Minibinder mutants against a Lachnospiraceae DUF4364 protein

A phenylalanine, exposed on a helix beside two tyrosines, is the most distinctive residue of this site on the DUF4364 domain-containing protein from Lachnospiraceae. A neighbouring helix adds a leucine and several polar and charged side chains. The binder is a 64-residue minibinder with two helices. All structures and binding outcomes here come from computational prediction, not measurement.

Target sequence: MTGKAFLMSQQLKTLYKLMTMYTLSRVDFALTNRQITNLFLDLGYTNYFNVQYALGDLVDAGLVHEEAYPDYRYYALTQSGQESIDALRSTLSASIRADIDDYLKKNRLEFREAVSSRTEYYKTTEGDWAVRCRVMEHTTALIDLTLIVPNETQAKVVAHEWKENCQEVYALIIRKLTQPDHIDRIVEEENP

Starting binder sequence: MLDKPFEEFTNEELEAYNEELTILYLKAKKEKSGEELDKILDQYFETLERIFKVYEKRKKEAEQ

Structure prediction before any mutation:
């Protein structure tokens, strides 16, 4: 590899890492490996291998958090990652930022096809009603919660509103429960 | 059509598959929709995940 080709390879690796961090900074919820990969492929920026290397490098550097399960992986910015992209976002061209923003807007509607809601409700032995609300990515449940309500009418309303709002509810739950600064507060409280 | 596991492929063959499948991915996105597209994309990701693991393992071994 010539010195010039090596420098171009490093510049592309940096670009893909910046694009990944920018993408994660523009959403309020974690993204799966496939969601991130689809963005790069659909926009024509790179291939599968290069996306995986960028994600791995960001995780190794502590800029992105990876939560791995047997069937899927998802990614969110760490506090350091957010600070880095806030400082560096202007190094991405306005055209690249617009491509990403437009993709995210359009594909939030198409992401609904890859992420589906399921609800079911049933009467409990106590006489209340339980509504089981799930967000599915293929066969994997990303969220599985049960709400208790006093009657069947309210159970039907919850099931309907879940179908209409599940992605926003999922995003709110994830945002509240995975905020990076909560770990720092817990550590400070345990070490007075 | 493939008579051997990916572990028997050369690095050049694995890189060629990475590039070829990217082209097929984009073609499928243009020409297909719905469940047919979803099945093609599932096959694409399953295949590339396996290929990537083989390629990455070899790269690490060569650096030692």
């Amino acid at each position: 590899m010539t010195g010039k080709a090596f420098l171009m390879s490093q510049q592309l690796k940096t670009l893909y890492k910046l694009m990944t961090m920018y993408t994660l900074s523009r959403v309020d919820f974690a993204l799966t490996n496939r969601q991130i990969t689809n963005l790069f492929l659909d926009l024509g920026y790179t291939n599968y291998f290069n996306v995986q290397y960028a994600l791995g490098d960001l995780v190794d550097a502590g800029l992105v958090h990876e939560e791995a399960y047997p069937d899927y992986r998802y990614y969110a910015l760490t506090q350091s990652g957010q600070e880095s992209i806030d400082a560096l976002r202007s190094t991405l061209s306005a055209s690249i930022r617009a491509d990403i923003d437009d993709y995210l807007k359009k594909n939030r509607l198409e992401f609904r096809e890859a992420v589906s809601s399921r609800t079911e409700y049933y009467k409990t032995t106590e006489g209340d009603w339980a509504v089981r609300c799930r967000v599915m990515e293929h066969t994997t449940a990303l969220i599985d919660l049960t709400l208790i309500v006093p009657n069947e009418t309210q159970a039907k309303v919850v099931a309907h509103e879940w179908k209409e709002n599940c992605q926003e509810v999922y995003a709110l739950i994830i945002r509240k429960l995975t905020q990076p600064d909560h770990i720092d507060r817990i550590v400070e409280e345990e070490n007075p | 059509m493939l008579d051997k596991p990916f572990e028997e492929f050369t690095n050049e063959e694995l890189e060629a598959y990475n590039e070829e499948l990217t082209i097929l991915y984009l073609k499928a996105k243009k020409e297909k929709s719905g469940e047919e597209l979803d099945k093609i994309l599932d096959q694409y990701f399953e295949t590339l995940e396996r290929i990537f693991k083989v390629y990455e393992k070899r790269k690490k071994e060569a650096e030692q």

Each mutant is compared with the parent, meaning the best design up to that point. The first parent is the starting binder.

Mutant 1. With threonine in place of Lys29, binding is predicted to be severely compromised. In the parent, this lysine on the binder's first helix lies against target Asp42 and forms a salt bridge with it. Threonine is short and uncharged, and the mutant cannot be placed on the target with confidence. Loss of the charge pair is a likely cause.

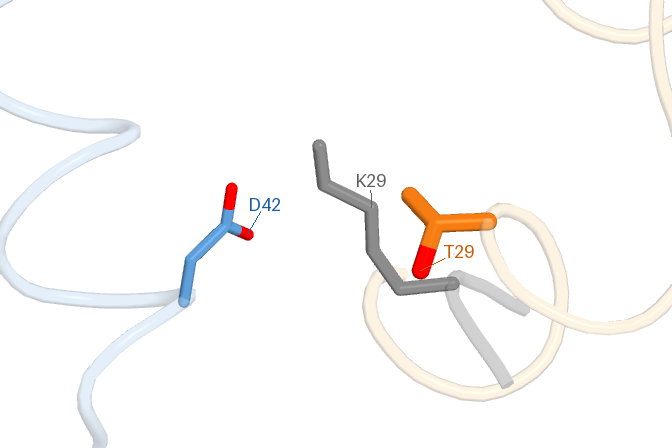
Threonine in place of binder Lys29 near target Asp42, with the old side chain gray, the new one orange and the target residue blue. Each close-up shows one of several predicted models, with close polar atoms joined by dashes; the description keeps to bonds found in a majority of the models.

Mutant 2. For serine in place of Lys29, predicted affinity is far lower than the parent's. Again no reliable bound arrangement emerges. Serine lacks threonine's branching, so the shared problem is probably that a short hydroxyl side chain offers target Asp42 neither the reach nor the charge of lysine.

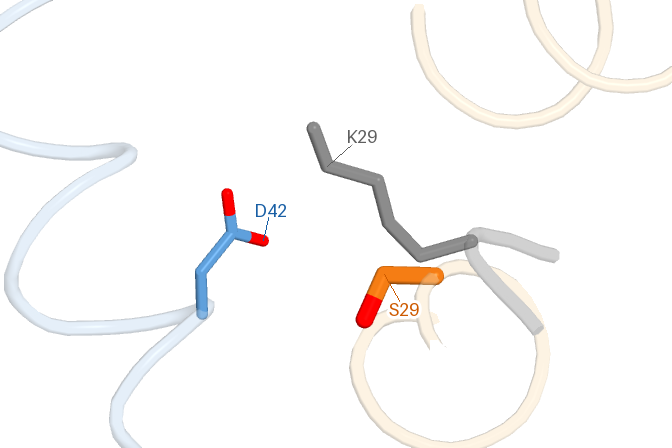
Serine in place of binder Lys29, with target Asp42.

Mutant 3. Given alanine in place of Tyr25, the mutant is expected to fall short of the parent in binding. The tyrosine, on the first helix, hydrogen bonds to target Asn38 and Asp42 and rests against target Leu41 and Asp42. Alanine holds no lasting contact. Binder Thr22 and Leu26 now meet target Leu41, and binder Lys29 gains a hydrogen bond to target Asn38, but these apparently do not make up for the ring and its hydroxyl.

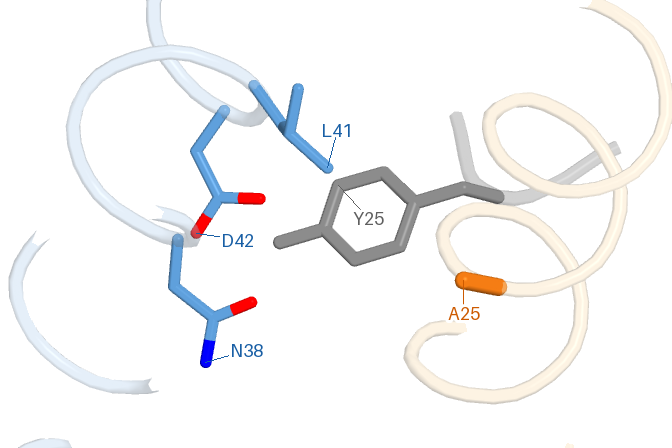
Alanine in place of binder Tyr25, with target Asn38, Leu41 and Asp42.

Mutant 4. If lysine stands in place of Leu48, modelled binding suffers badly. The leucine, on the second helix, sits against target Tyr48, whereas the mutant has no dependable docked position. A positive charge is plausibly costly here, where the aromatic surface would partly shield it from water.

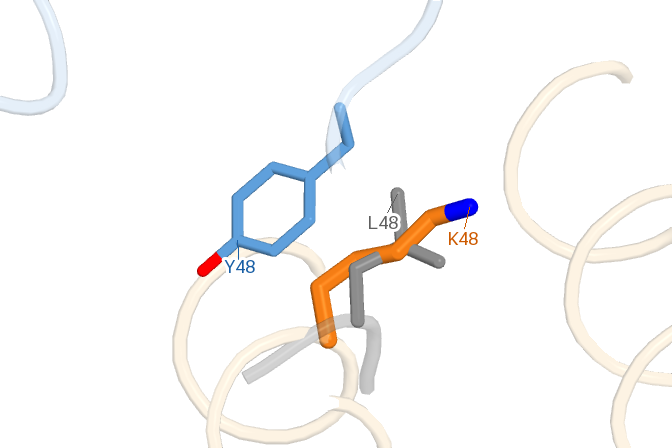
Lysine in place of binder Leu48, with target Tyr48.

Mutant 5. For alanine in place of the binder's Leu41, computed affinity is higher than the parent's. This second-helix leucine has no steady partner on the target, and alanine only grazes target Arg34. Elsewhere, binder Leu26 gains contact with target Leu41, and binder Lys29 gains a hydrogen bond to target Asn38. Binder Asn18 lets go of target Asn47, and binder Tyr25 loses its hydrogen bond to target Asp42. The smaller side chain may let the helices settle differently. This mutant becomes the parent.

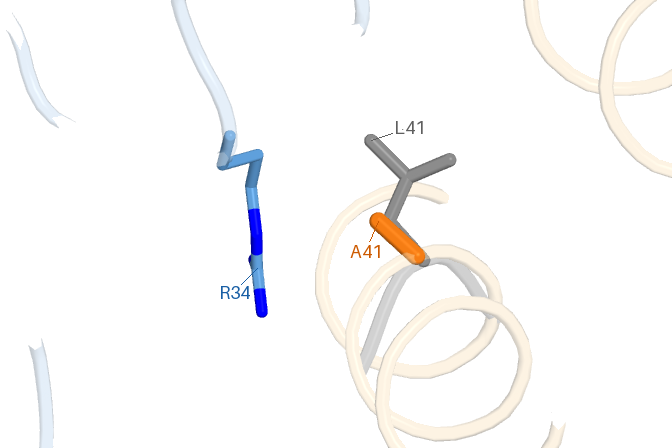
Alanine in place of binder Leu41, with target Arg34 and the old binder overlaid on the new pose.

Mutant 6. Given asparagine in place of the binder's Asp42, the mutant is expected to bind about as well as the parent. On the second helix, a salt bridge to target Arg34 becomes a hydrogen bond to the same residue. A neutral polar partner seems sufficient for this arginine, and the parent keeps its aspartate.

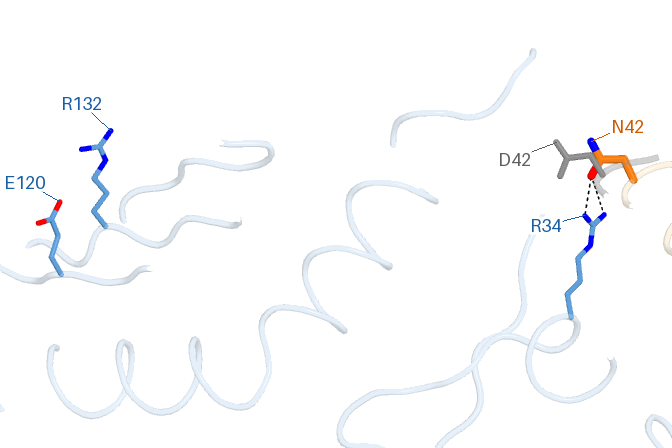
Asparagine in place of binder Asp42, with target Arg34, Glu120 and Arg132.

Mutant 7. With histidine in place of Lys29, binding is predicted to weaken greatly. Lysine hydrogen bonds to target Asn38 and forms a salt bridge with target Asp42. Histidine instead leans on Asn38 and hydrogen bonds to Asp42, while the binder shifts and brings its Asp38 against target His138. A shorter, mostly neutral side chain appears to be a poor substitute even when it reaches both partners.

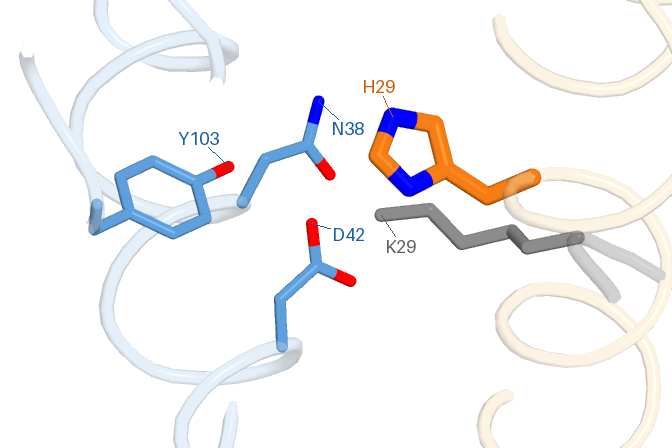
Histidine in place of binder Lys29, with target Asn38, Asp42 and Tyr103.

Mutant 8. For phenylalanine in place of Leu26, modelled affinity is far below the parent's. The first-helix leucine contacts target Leu41, and the mutant yields no trustworthy complex. Both side chains are hydrophobic, which suggests that the size or shape of the ring is the difficulty.

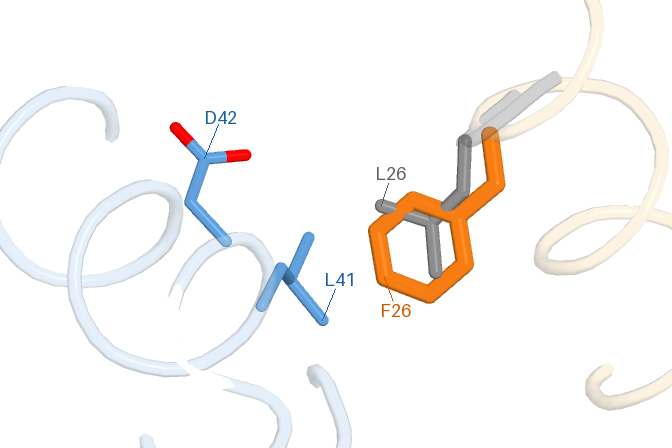
Phenylalanine in place of binder Leu26, with target Leu41 and Asp42.

Mutant 9. Given glutamate in place of Lys59, the mutant is expected to surpass the parent in binding. The lysine, near the end of the second helix, makes no persistent target contact, and glutamate just brushes target Tyr53. So little contact does not explain the gain, though the charge reversal may improve longer-range electrostatics. The edit is carried forward alongside Ala41.

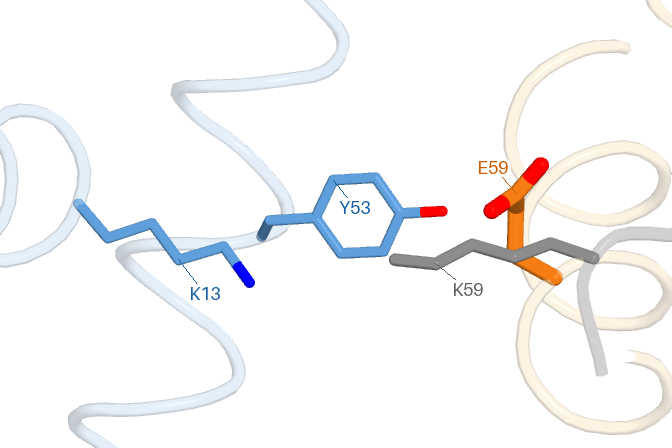
Glutamate in place of binder Lys59, with target Lys13 and Tyr53.

Mutant 10. If the new parent takes phenylalanine in place of Leu26, predicted binding is severely compromised. This time the ring is seen against target Leu41, the same partner that leucine has. The contacts alone do not account for the loss, but the same result in two parents points to a poor fit for the larger, rigid side chain.

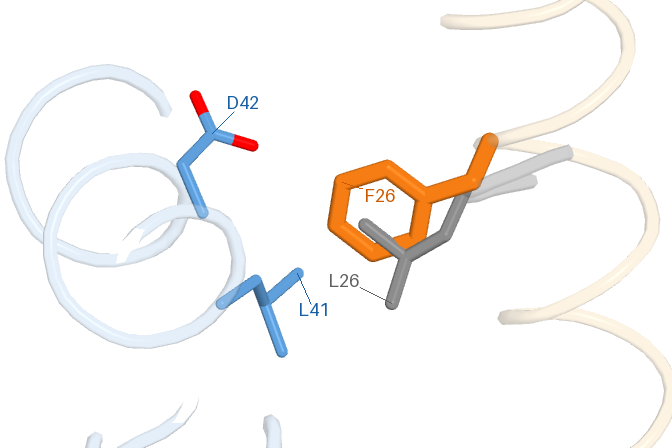
Phenylalanine in place of binder Leu26, with target Leu41 and Asp42.

Mutant 11. For isoleucine in place of Leu48, computed affinity is similar to the parent's. Either isomer lies against target Tyr48, so the position of the branch seems to matter little. Leucine stays.

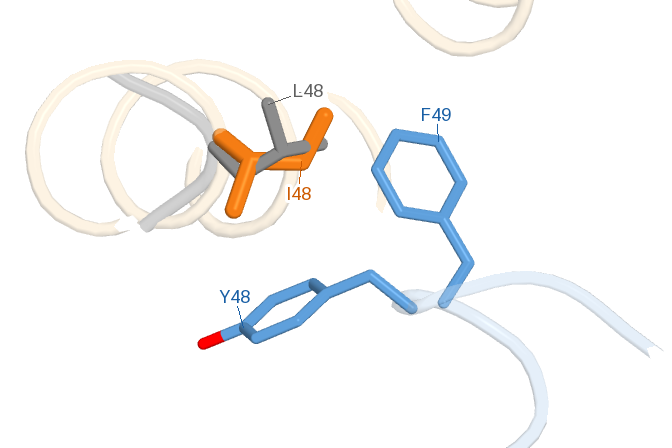
Isoleucine in place of binder Leu48, with target Tyr48 and Phe49 and the old binder overlaid on the new pose.

Mutant 12. Given glutamine in place of Glu19, the mutant is expected to bind less well than the parent. Neither side chain at this first-helix position keeps a contact with the target, so the contacts offer no explanation. The negative charge may help at a distance or support the binder's own fold.

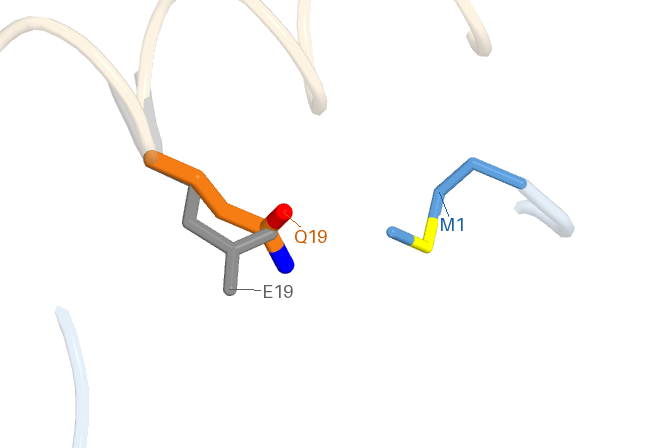
Glutamine in place of binder Glu19, with target Met1 and the old binder overlaid on the new pose.

Mutant 13. With leucine in place of Lys29, binding is predicted to drop sharply. The salt bridge to target Asp42 and the hydrogen bond to target Asn38 both disappear, leaving only a faint touch on Asn38. Leucine can mimic part of lysine's hydrocarbon stem but not its amino group. Together with threonine, serine and histidine, it suggests that the position needs a positive charge on a long side chain.

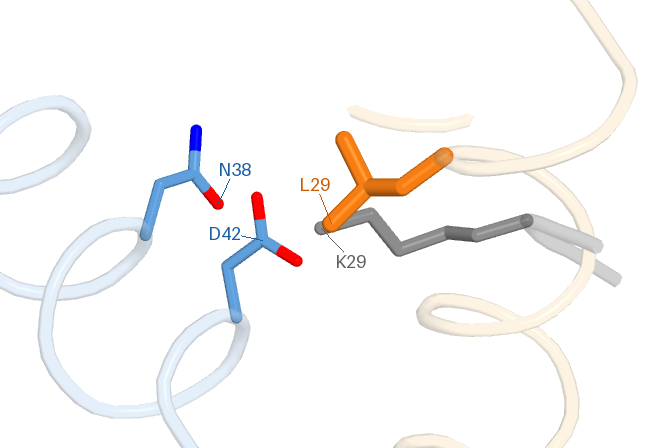
Leucine in place of binder Lys29, with target Asn38 and Asp42.

Mutant 14. For methionine in place of Ile51, modelled affinity is higher than the parent's. Both residues pack from the second helix against target Phe49, so no new partner explains the gain. Flexible, unbranched methionine may follow the face of the ring more closely, and sulfur generally interacts well with aromatic groups. Met51 joins Ala41 and Glu59 in the parent.

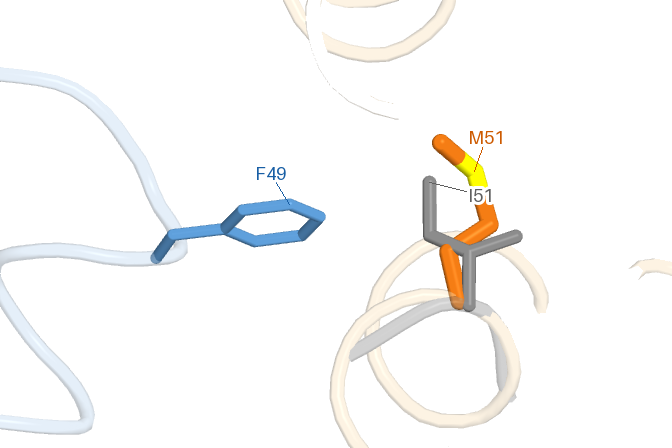
Methionine in place of binder Ile51, with target Phe49 and the old binder overlaid on the new pose.

Mutant 15. Given valine in place of Phe52, the mutant is expected to fall far short of the parent in binding. From the second helix, the phenylalanine spans target Tyr48, Phe49, Gln52 and Tyr53. Valine keeps the first three but loses Tyr53. The binder also moves, bringing its Leu14 onto target Phe49 and its Thr22 onto target Leu41 and Thr46. Valine is probably too small to fill this aromatic patch.

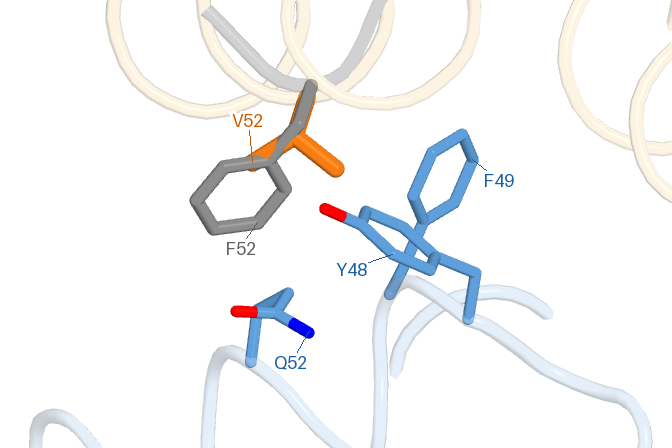
Valine in place of binder Phe52, with target Tyr48, Phe49 and Gln52 and the old binder overlaid on the new pose.

Mutant 16. If glutamine stands in place of Leu48, predicted binding is essentially untouched. In this parent, leucine contacts target Tyr48 and Phe49. Glutamine retains only Tyr48, while binder Glu59 settles against target Tyr53. Since a neutral polar residue is tolerated, the earlier loss with lysine more likely reflects charge than polarity alone. The edit is not carried forward.

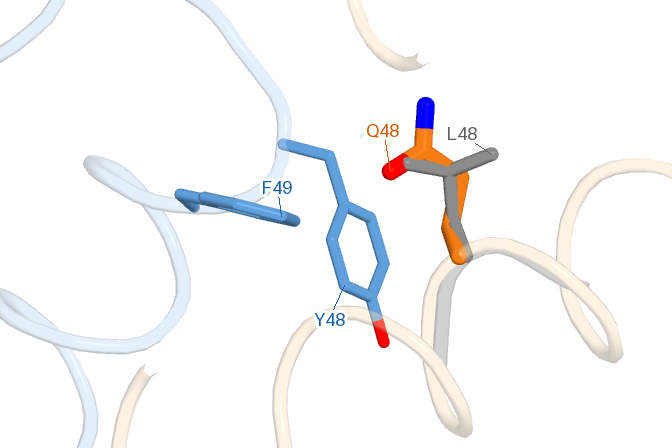
Glutamine in place of binder Leu48, with target Tyr48 and Phe49.

Mutant 17. For glycine in place of Ser33, computed affinity is about the same as the parent's. The position lies in the loop between the binder's helices, and neither residue engages the target steadily, which fits the neutral result. Serine stays.

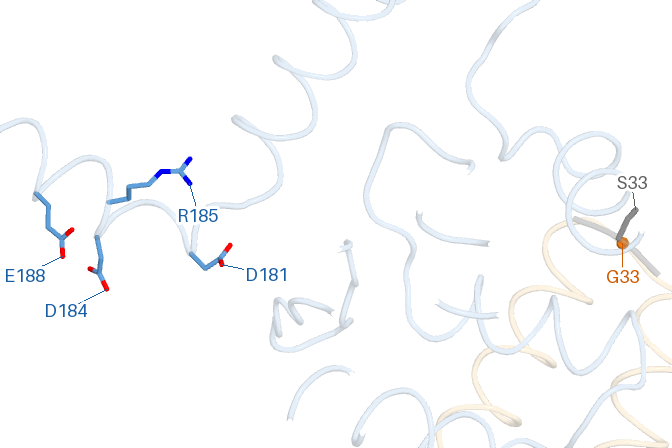
Glycine in place of binder Ser33, with target Asp181, Asp184, Arg185 and Glu188.

Mutant 18. Given leucine in place of Phe52, the mutant is expected to bind more weakly than the parent. Leucine still reaches target Tyr48, Phe49, Gln52 and Tyr53, and binder Glu56 adds a contact with Tyr53. The loss is smaller than with valine, which suggests that reach helps but that a broad, flat ring suits these neighbours better.

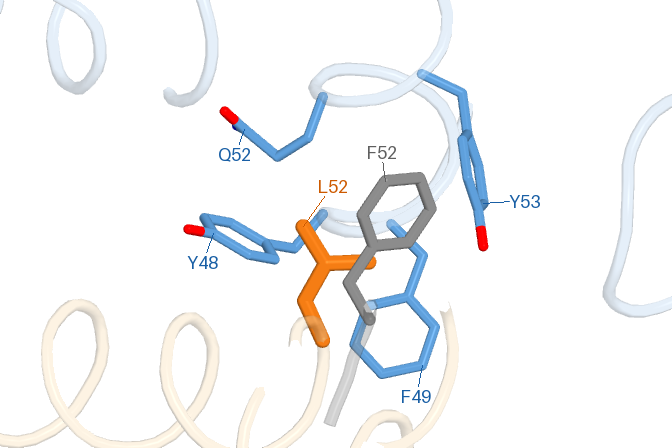
Leucine in place of binder Phe52, with target Tyr48, Phe49, Gln52 and Tyr53.

The best design overall is mutant 14, with alanine in place of Leu41, methionine in place of Ile51 and glutamate in place of Lys59. It is predicted to bind far better than the starting binder, and its interface is modelled with confidence.

Final binder sequence: MLDKPFEEFTNEELEAYNEELTILYLKAKKEKSGEELDKIADQYFETLERMFKVYEKREKEAEQ

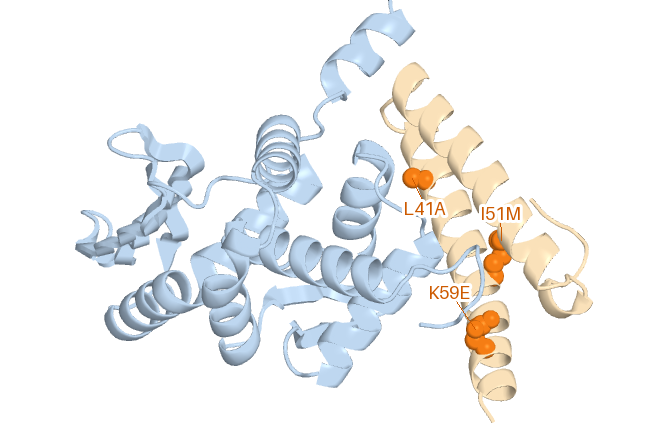
The whole final complex, with the target pale blue, the binder pale orange and the side chains that differ from the start as orange spheres.

At the target's aromatic patch, the predictions favor phenylalanine at binder position 52 and methionine at 51, both against target Phe49. Binder position 48 accepts uncharged leucine, isoleucine or glutamine. Along the neighbouring target helix, the predictions favor binder Lys29 for target Asp42 and Asn38, binder Tyr25 for target Asn38 and Leu41, and binder Leu26 for target Leu41. Target Arg34 takes either aspartate or asparagine at binder position 42. Binder Phe45 and Tyr55 add packing, and binder Glu49 pairs with target Arg73, though no mutant tests them.

Outside the main contacts, the predictions favor a small alanine at binder position 41 and glutamates at 19 and 59. On the binder, they argue against shorter or neutral residues at 29, alanine at 25, phenylalanine at 26, lysine at 48 and smaller aliphatic side chains at 52.